# Fitting a helical minibinder to TsaE

Leucines and aromatic rings lie beside acidic side chains and loop backbone at this site on TsaE, the tRNA threonylcarbamoyladenosine biosynthesis protein of an Actinomycetales bacterium. A binder has to cover the oily parts without leaving the polar ones stranded. All structures and binding outcomes here were computed from modeled complexes, not measured.

Target sequence: MQIKSPEAMQALGKRIGAELKVGDVVALVGPLGAGKTELTKGIAAAFGIEEVTSPTFVIARSYRSNPPLIHMDAYRLLAGANPLFELEDLDLDAEKAITVIEWGGELVEKISNQYLEIQINRDSDIREVSIVGHGSRWQGFSI

Starting binder, 87 residues: MSLRELRERPRGLVVRFMRVAQDYFRTAEEIVEELEEELGEDDEEVAELRREFEKLRDSFIAAALAFLMRAAKIGRLQKRLIEKAEQ

A model of the two together, with the target as the first chain:
């Protein structure tokens, strides 16, 4: 699908967020500046969260909502000073939260066998967004 | 081995492991970047090397994240056990 503005990206995020359930994992795939944070703002808005920023200096941020929202940047794992301690401090319980992971790889199934993959391409003035469900949780899913 | 040693020894091993891995991937990317500069990004073998490097890096990130999340959970449970034993 084609997304023509940041507001449209946030609206898509809100529609996706309305379909999320506790324990769901969403993988955001795309280059820097593709709109991953705008989509995440939309997802967060479905849970009443107004302030979302990319986790620039940490692997993940946890937002107080019901269920809690976890926003991760997996590439920070190779740059962070102490990834184990960061993950311990966040007290992450992915089974009781919704997790949004910014990640450019196809191997999210090593973290979860059921996830929603959202690809955002930035090769033109218009963002091309592809949404693919993985596992039985997402069977027949469309937005 | 005390409860504290049972927690701290594996944590120290994990920290050193991640530092070595981070150093490796930083160095490997620098090598790929140098080859791109010297031979060109459009060189067929260099482009393939870049793709293979990125695939290896992403596979490691996925496996390491899964491993670290479980290690963090174990460490948290061990901390609660230590606190119970010391009250």
């Amino acid at each position: 699908m084609q997304i023509k503005s940041p507001e449209a990206m946030q609206a898509l995020g809100k529609r996706i967020g309305a379909e999320l359930k506790v324990g769901d994992v969403v993988a955001l795939v795309g280059p820097l500046g593709a709109g991953k944070t705008e989509l995440t703002k939309g997802i967060a808005a479905a849970f009443g969260i107004e302030e979302v920023t990319s986790p620039t200096f940490v692997i993940a941020r946890s937002y107080r909502s019901n269920p809690p929202l976890i926003h991760m940047d997996a590439y920070r794992l190779l740059a962070g000073a102490n990834p184990l301690f960061e993950l311990e401090d966040l007290d992450l319980d992915a089974e009781k939260a919704i997790t949004v992971i910014e990640w450019g790889g196809e191997l999210v199934e090593k973290i979860s066998n059921q996830y929603l993959e959202i690809q955002i391409n930035r090769d033109s003035d218009i963002r091309e967004v592809s949404i693919v469900g993985h596992g039985s949780r997402w069977q027949g899913f469309s937005i | 081995m005390s409860l504290r040693e049972l927690r701290e020894r594996p944590r120290g091993l994990v920290v050193r492991f991640m530092r070595v891995a981070q150093d490796y991937f930083r160095t490997a990317e620098e090598i790929v970047e140098e080859l791109e500069e010297e031979l060109g990004e459009d060189d067929e073998e260099v482009a393939e090397l870049r793709r293979e490097f990125e695939k290896l890096r992403d596979s490691f990130i996925a496996a390491a994240l899964a491993f670290l999340m479980r290690a963090a959970k174990i460490g948290r449970l061990q901390k609660r056990l230590i606190e119970k034993a010391e009250q």

The binder met the site with two helices. Each step swapped binder residues in the reference, meaning the best design up to then.

## 1. Arg11Lys + Ala62Leu

The binder with Arg11Lys + Ala62Leu was predicted to bind less avidly than the reference. In helix 1, Arg11 had touched target Leu84 and Phe85 and formed a salt bridge with Glu88; lysine kept only Glu88, hydrogen-bonding to its backbone. In helix 2, Ala62 had nestled against target Trp103, Leu107 and Lys110. Leucine reached additional residues, but the binder shifted, perhaps to accommodate its bulk. Neither swap was kept.

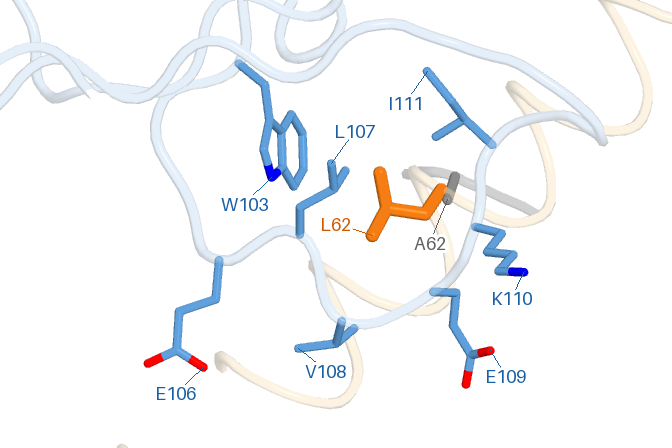
Ala62Leu near target Trp103, Leu107 and Ile111, with the old side chain gray, the new one orange and target residues blue. Each close-up shows one of several predicted models, with close polar atoms joined by dashes; only those that persist from model to model count as bonds in the text.

## 2. Arg57Phe + Ile61Val + Ala62Leu

The model suggested that Arg57Phe + Ile61Val + Ala62Leu left affinity far lower than before. Arg57 and Ile61 of helix 2 had both lain against target Tyr75 and Leu78, with Ile61 also reaching Ala74. The variant could not be placed reliably, so its contacts were unknown, and it was discarded.

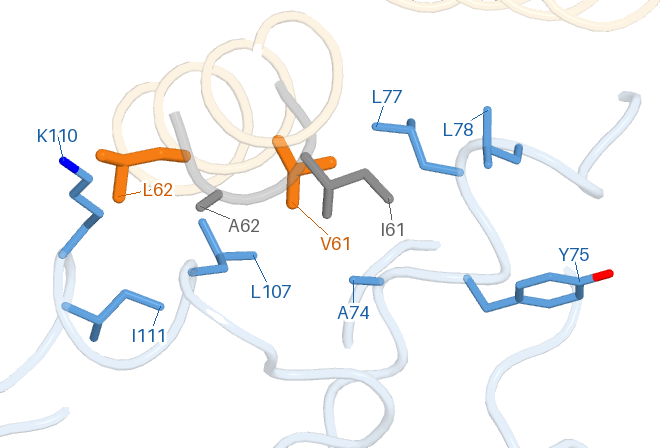
Ile61Val and Ala62Leu with target Tyr75, Leu78 and Leu107.

## 3. Val15Glu

Val15Glu was predicted to improve binding. In helix 1, valine had rested on target Phe85, whereas glutamate only grazed Asn82. Elsewhere, binder Ala66 and Met69 gained contact with target Ile111. The local contacts did not explain the gain, though a polar side chain may suit this loop edge. The variant became the reference.

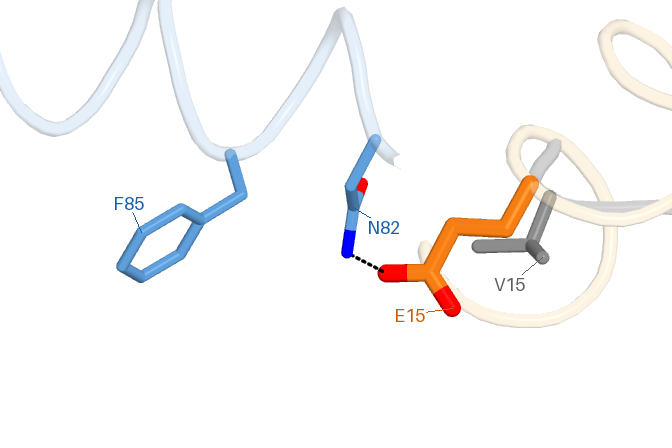
Val15Glu beside target Asn82 and Phe85.

## 4. Arg11Met + Arg57Gln

For Arg11Met + Arg57Gln, the model predicted greatly impaired binding. The swaps removed one arginine paired with target Glu88 and another lying along Tyr75 and Leu78. No dependable complex emerged. Methionine cannot form a salt bridge and glutamine has less reach than arginine, so either could have mattered. Both were dropped.

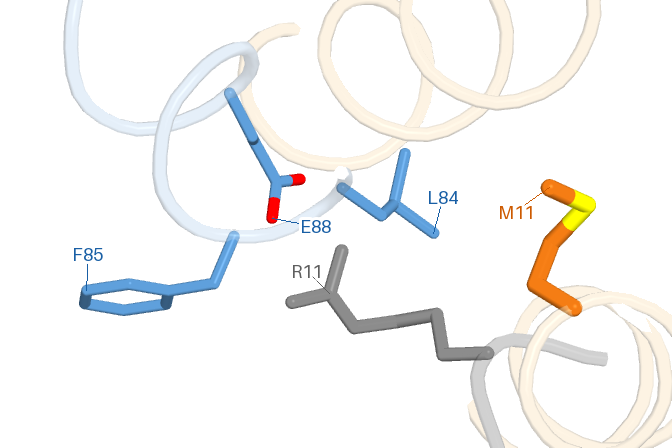
Arg11Met near target Leu84, Phe85 and Glu88, with the variant overlaid on the earlier pose.

## 5. Ala64Val

In predicted binding, the Ala64Val variant was essentially unchanged. The alanine, in helix 2, had only brushed target Leu77, and valine found no lasting partner. Extra hydrophobic surface apparently had nothing to cover here, so alanine stayed.

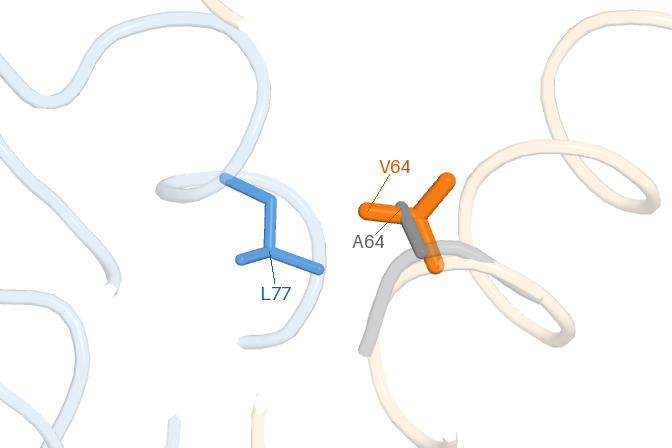
Ala64Val near target Leu77.

## 6. Glu45Ala + Lys55Arg + Ser59Glu

With Glu45Ala + Lys55Arg + Ser59Glu, the binder was expected to bind better. Helix 2 positions 45 and 55 had no stable target contact before or after, and position 59 still only skimmed target Leu107. Binder Met18 and Leu68 gained contact with target Pro83, but no direct interaction explained the result. All three swaps entered the reference.

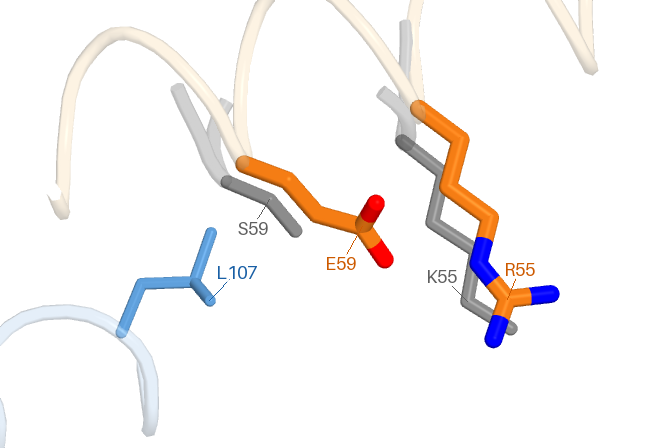
Ser59Glu and Lys55Arg, shown with target Leu107.

## 7. Gln22Arg + Ala62Ser

The binder with Gln22Arg + Ala62Ser was predicted to bind less avidly than the reference. From helix 1, Gln22 had hydrogen-bonded to the backbone of target Leu77 and Gly80. Arginine stayed close but lost those bonds. Serine at 62 kept target Trp103 while losing Leu107 and Lys110. Either loss could have been responsible, and the reference stood.

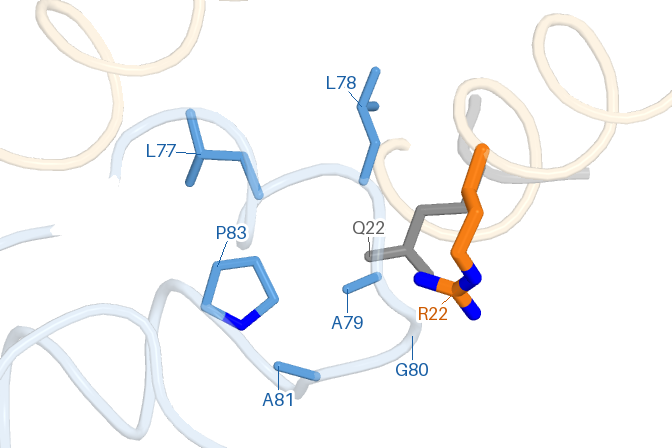
Gln22Arg beside target Leu77, Leu78 and Gly80.

## 8. Glu15Trp + Ala66Lys

The model suggested that Glu15Trp + Ala66Lys left affinity higher than before. In the reference, Glu15 had by now settled into hydrogen bonds with the backbone of target Leu84 and Phe85. Tryptophan bonded to the Ala81 backbone instead and lay against Asn82. In helix 2, lysine retained Ala66's contact with target Ile111 and hydrogen-bonded to the Lys110 backbone.

Both new side chains combine a nonpolar body with a hydrogen-bond donor, which plausibly suits exposed loops. Their contributions could not be separated, and both were carried forward.

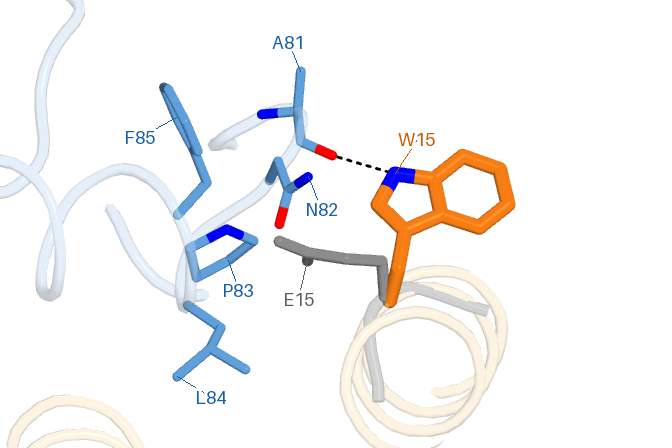
Glu15Trp among target Ala81, Asn82, Leu84 and Phe85.

## 9. Gln22Arg + Ala64Val

Gln22Arg + Ala64Val was predicted to impair binding severely. This time arginine preserved the bond to the target's Leu77 backbone but lost that to Gly80, and binder Phe25 slipped off target Leu78. Val64 again made no lasting contact. Because valine had been neutral in an earlier reference, Arg22 was the likelier cause. Neither swap was adopted.

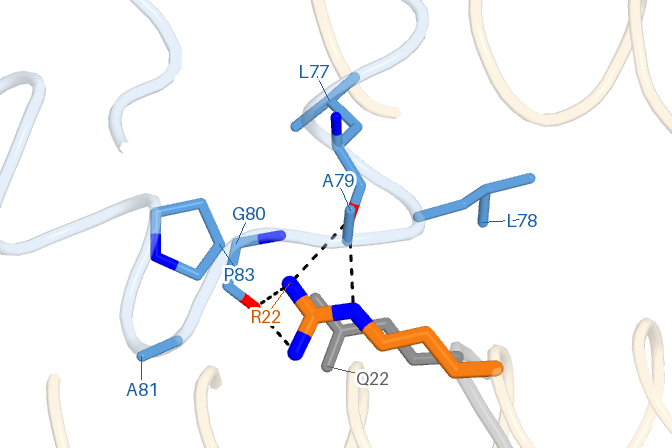
Gln22Arg with target Leu77, Leu78 and Gly80.

## 10. Ile61Glu + Leu68Arg

The model's prediction for Ile61Glu + Leu68Arg was greatly impaired binding. In helix 2, Ile61 had sat among target Ala74, Tyr75, Leu78 and Trp103, and Leu68 against Leu84. The variant had no trustworthy placement and was rejected. Burying charges among nonpolar groups costs them their hydration, a likely explanation.

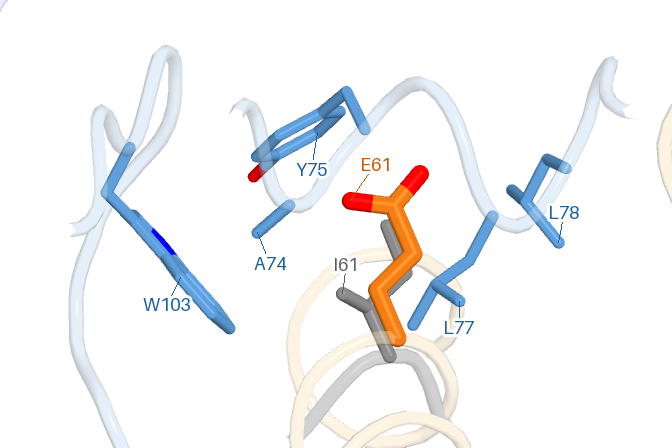
Ile61Glu among target Ala74, Tyr75, Leu78 and Trp103, with the variant superimposed on the earlier pose.

## 11. Gln22Tyr + Asp58Tyr + Ala72Arg

In predicted binding, the Gln22Tyr + Asp58Tyr + Ala72Arg variant was heavily impaired. The binder sat differently, with Tyr22 against target Asn82 and Pro83, stripped of glutamine's backbone bonds. In helix 2, Tyr58 traded aspartate's hydrogen bonds to target Tyr75 and the Glu106 backbone for contact with Leu78 and Leu107. Arg72 left alanine's place by target Leu87 and Glu88 and formed a salt bridge with Asp91. That evidently did not compensate, and the swaps were dropped.

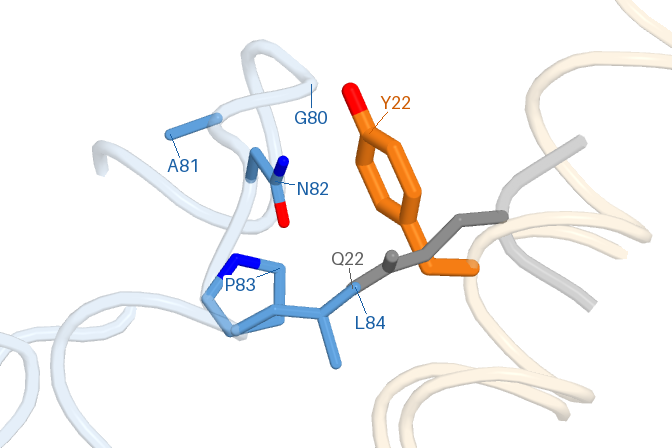
Gln22Tyr near target Asn82 and Pro83, with the old binder overlaid on the new pose.

## 12. Glu59His + Arg76Lys

With Glu59His + Arg76Lys, the binder was expected to bind far worse. Histidine removed a like-charge pairing between Glu59 and target Glu109 but made only glancing contacts. Arg76, in helix 2, had bonded to the backbone of target Leu87, Glu88 and Leu92 and formed a salt bridge with Asp93; lysine merely brushed Asp91. Arginine's broad guanidinium group can serve several acceptors at once, so charge alone may have been insufficient. The reference remained.

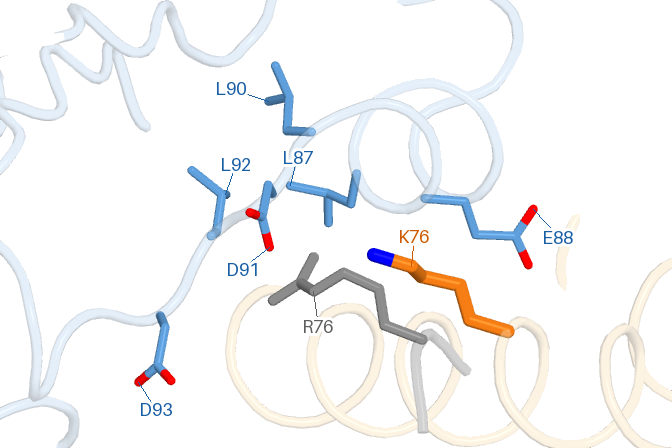
Arg76Lys beside target Leu87, Glu88, Asp91, Leu92 and Asp93.

## 13. Arg11Phe + Glu59Arg

The binder with Arg11Phe + Glu59Arg was predicted to bind far less avidly than the reference. Phenylalanine touched target Leu84 and Glu88 but gave up the salt bridge, although binder Arg7 formed one with Glu88. Arg59 lay against target Leu107 without pairing with Glu109, so reversing the charge brought no evident benefit. Both swaps were discarded.

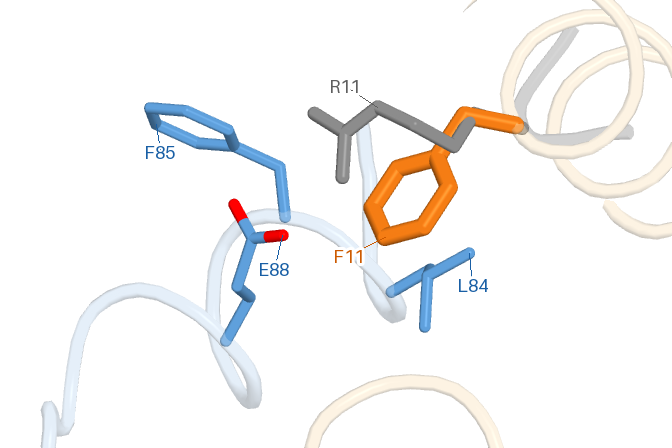
Arg11Phe near target Leu84, Phe85 and Glu88.

## 14. Ile61Leu

The model suggested that Ile61Leu left affinity lower than before. Leucine retained target Tyr75, Leu78 and Trp103 but exchanged Ala74 for Leu77. Since the two side chains are isomers, the pocket seemed to discriminate by shape as well as hydrophobicity. Isoleucine stayed.

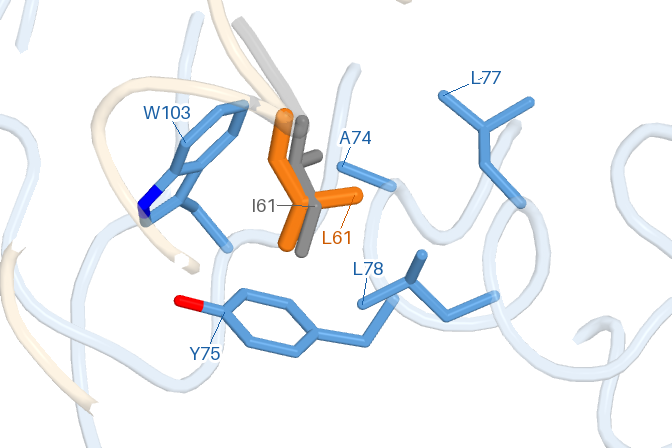
Ile61Leu among target Ala74, Tyr75, Leu77, Leu78 and Trp103.

## 15. Gln22Tyr

Gln22Tyr was expected to impair binding severely. The ring rested against target Leu78 and Ala79, but the hydrogen bonds to the Leu77 and Gly80 backbone vanished. This lone swap supported an inference consistent with the arginine variants: glutamine's length and amide matched the loop better than a larger side chain. Glutamine was retained.

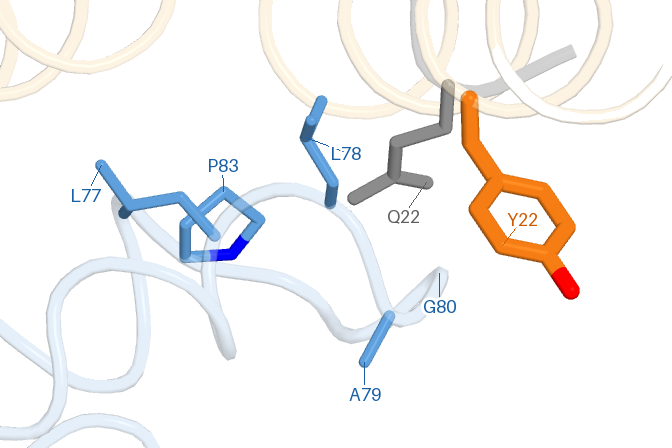
Gln22Tyr beside target Leu77, Leu78, Ala79 and Gly80.

## 16. Arg7Asn + Met18Phe + Met69Leu

For Arg7Asn + Met18Phe + Met69Leu, the model predicted greatly impaired binding. In helix 1, Asn7 lost arginine's faint contact with target Glu88, while Phe18 touched Pro83 as methionine had. In helix 2, the shorter Leu69 kept target Leu87 but no longer reached Met72. These modest changes did not fully explain the drop, and the variant was set aside.

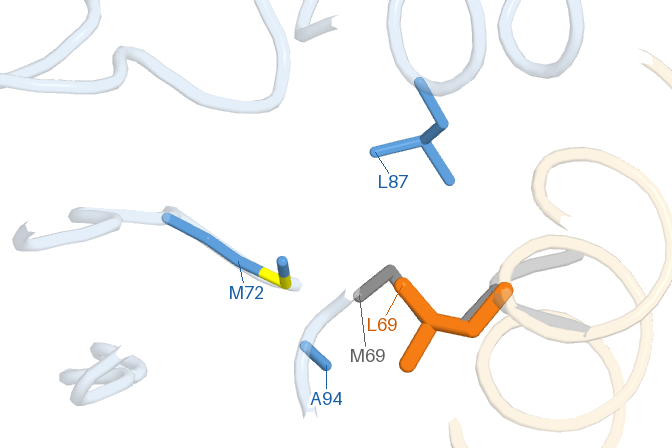
Met69Leu with target Met72, Leu87 and Ala94.

## 17. Met18Val + Arg57Phe + Ala62Glu

In predicted binding, the Met18Val + Arg57Phe + Ala62Glu variant was heavily impaired. The swaps shortened the side chain facing target Pro83, replaced the arginine along Tyr75 and Leu78, and introduced a charge where alanine had met Trp103. The model found no convincing arrangement, leaving the cause unresolved, and none was kept.

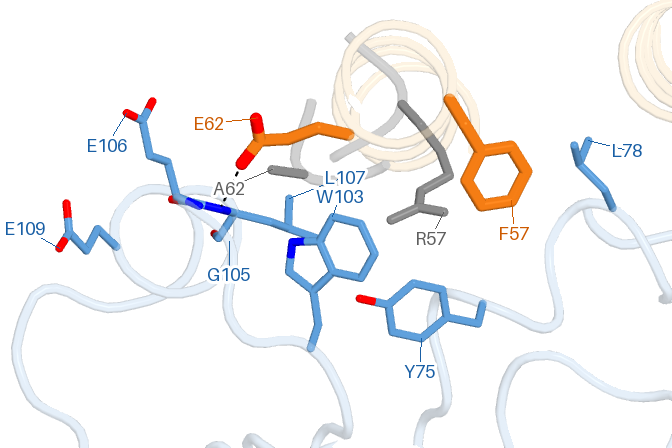
Ala62Glu and Arg57Phe with target Tyr75, Leu78 and Trp103.

## The resulting binder

The best design came from step 8 and differed from the start by Val15Trp + Glu45Ala + Lys55Arg + Ser59Glu + Ala66Lys. Its interface was modeled with confidence, and its predicted binding was far better than the starting binder's.

Final sequence: MSLRELRERPRGLVWRFMRVAQDYFRTAEEIVEELEEELGEDDEAVAELRREFERLRDEFIAAALKFLMRAAKIGRLQKRLIEKAEQ

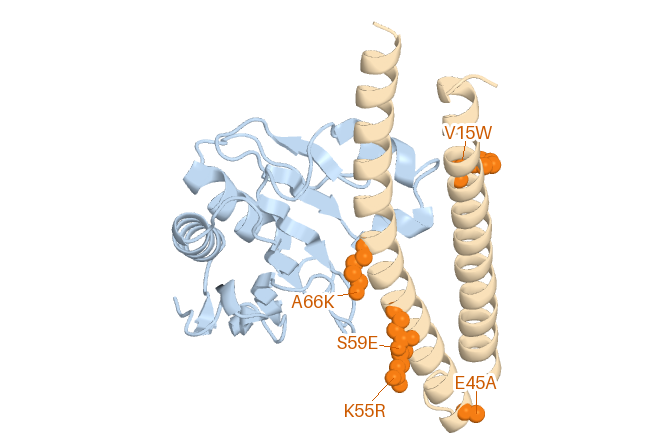
The final complex, with the target pale blue, the binder pale orange and side chains that differ from the start as orange spheres.

## What this target wants

The predictions favored a nonpolar center, with binder Ile61 against target Ala74, Tyr75, Leu78 and Trp103, and a small Ala62 beside it. Binder Met18, Phe25, Phe60, Leu65, Leu68 and Met69 completed the hydrophobic surface.

Around it, they favored side chains that bond to target backbone: Gln22 to Leu77 and Gly80, Trp15 to Ala81, Lys66 to Lys110, and Arg76 to Leu87, Glu88 and Leu92. The best design also kept binder Arg11 paired with target Glu88, and Arg57 and Asp58 at target Tyr75. Support was most direct for Gln22 and Ile61, whose replacements were tested alone; most other evidence came from combined swaps.

The predictions argued against charge in the nonpolar center, larger residues at 22 or 62, and replacing the arginines at 11, 57 and 76. Even a conservative-looking swap, such as leucine for isoleucine at 61, lowered predicted affinity.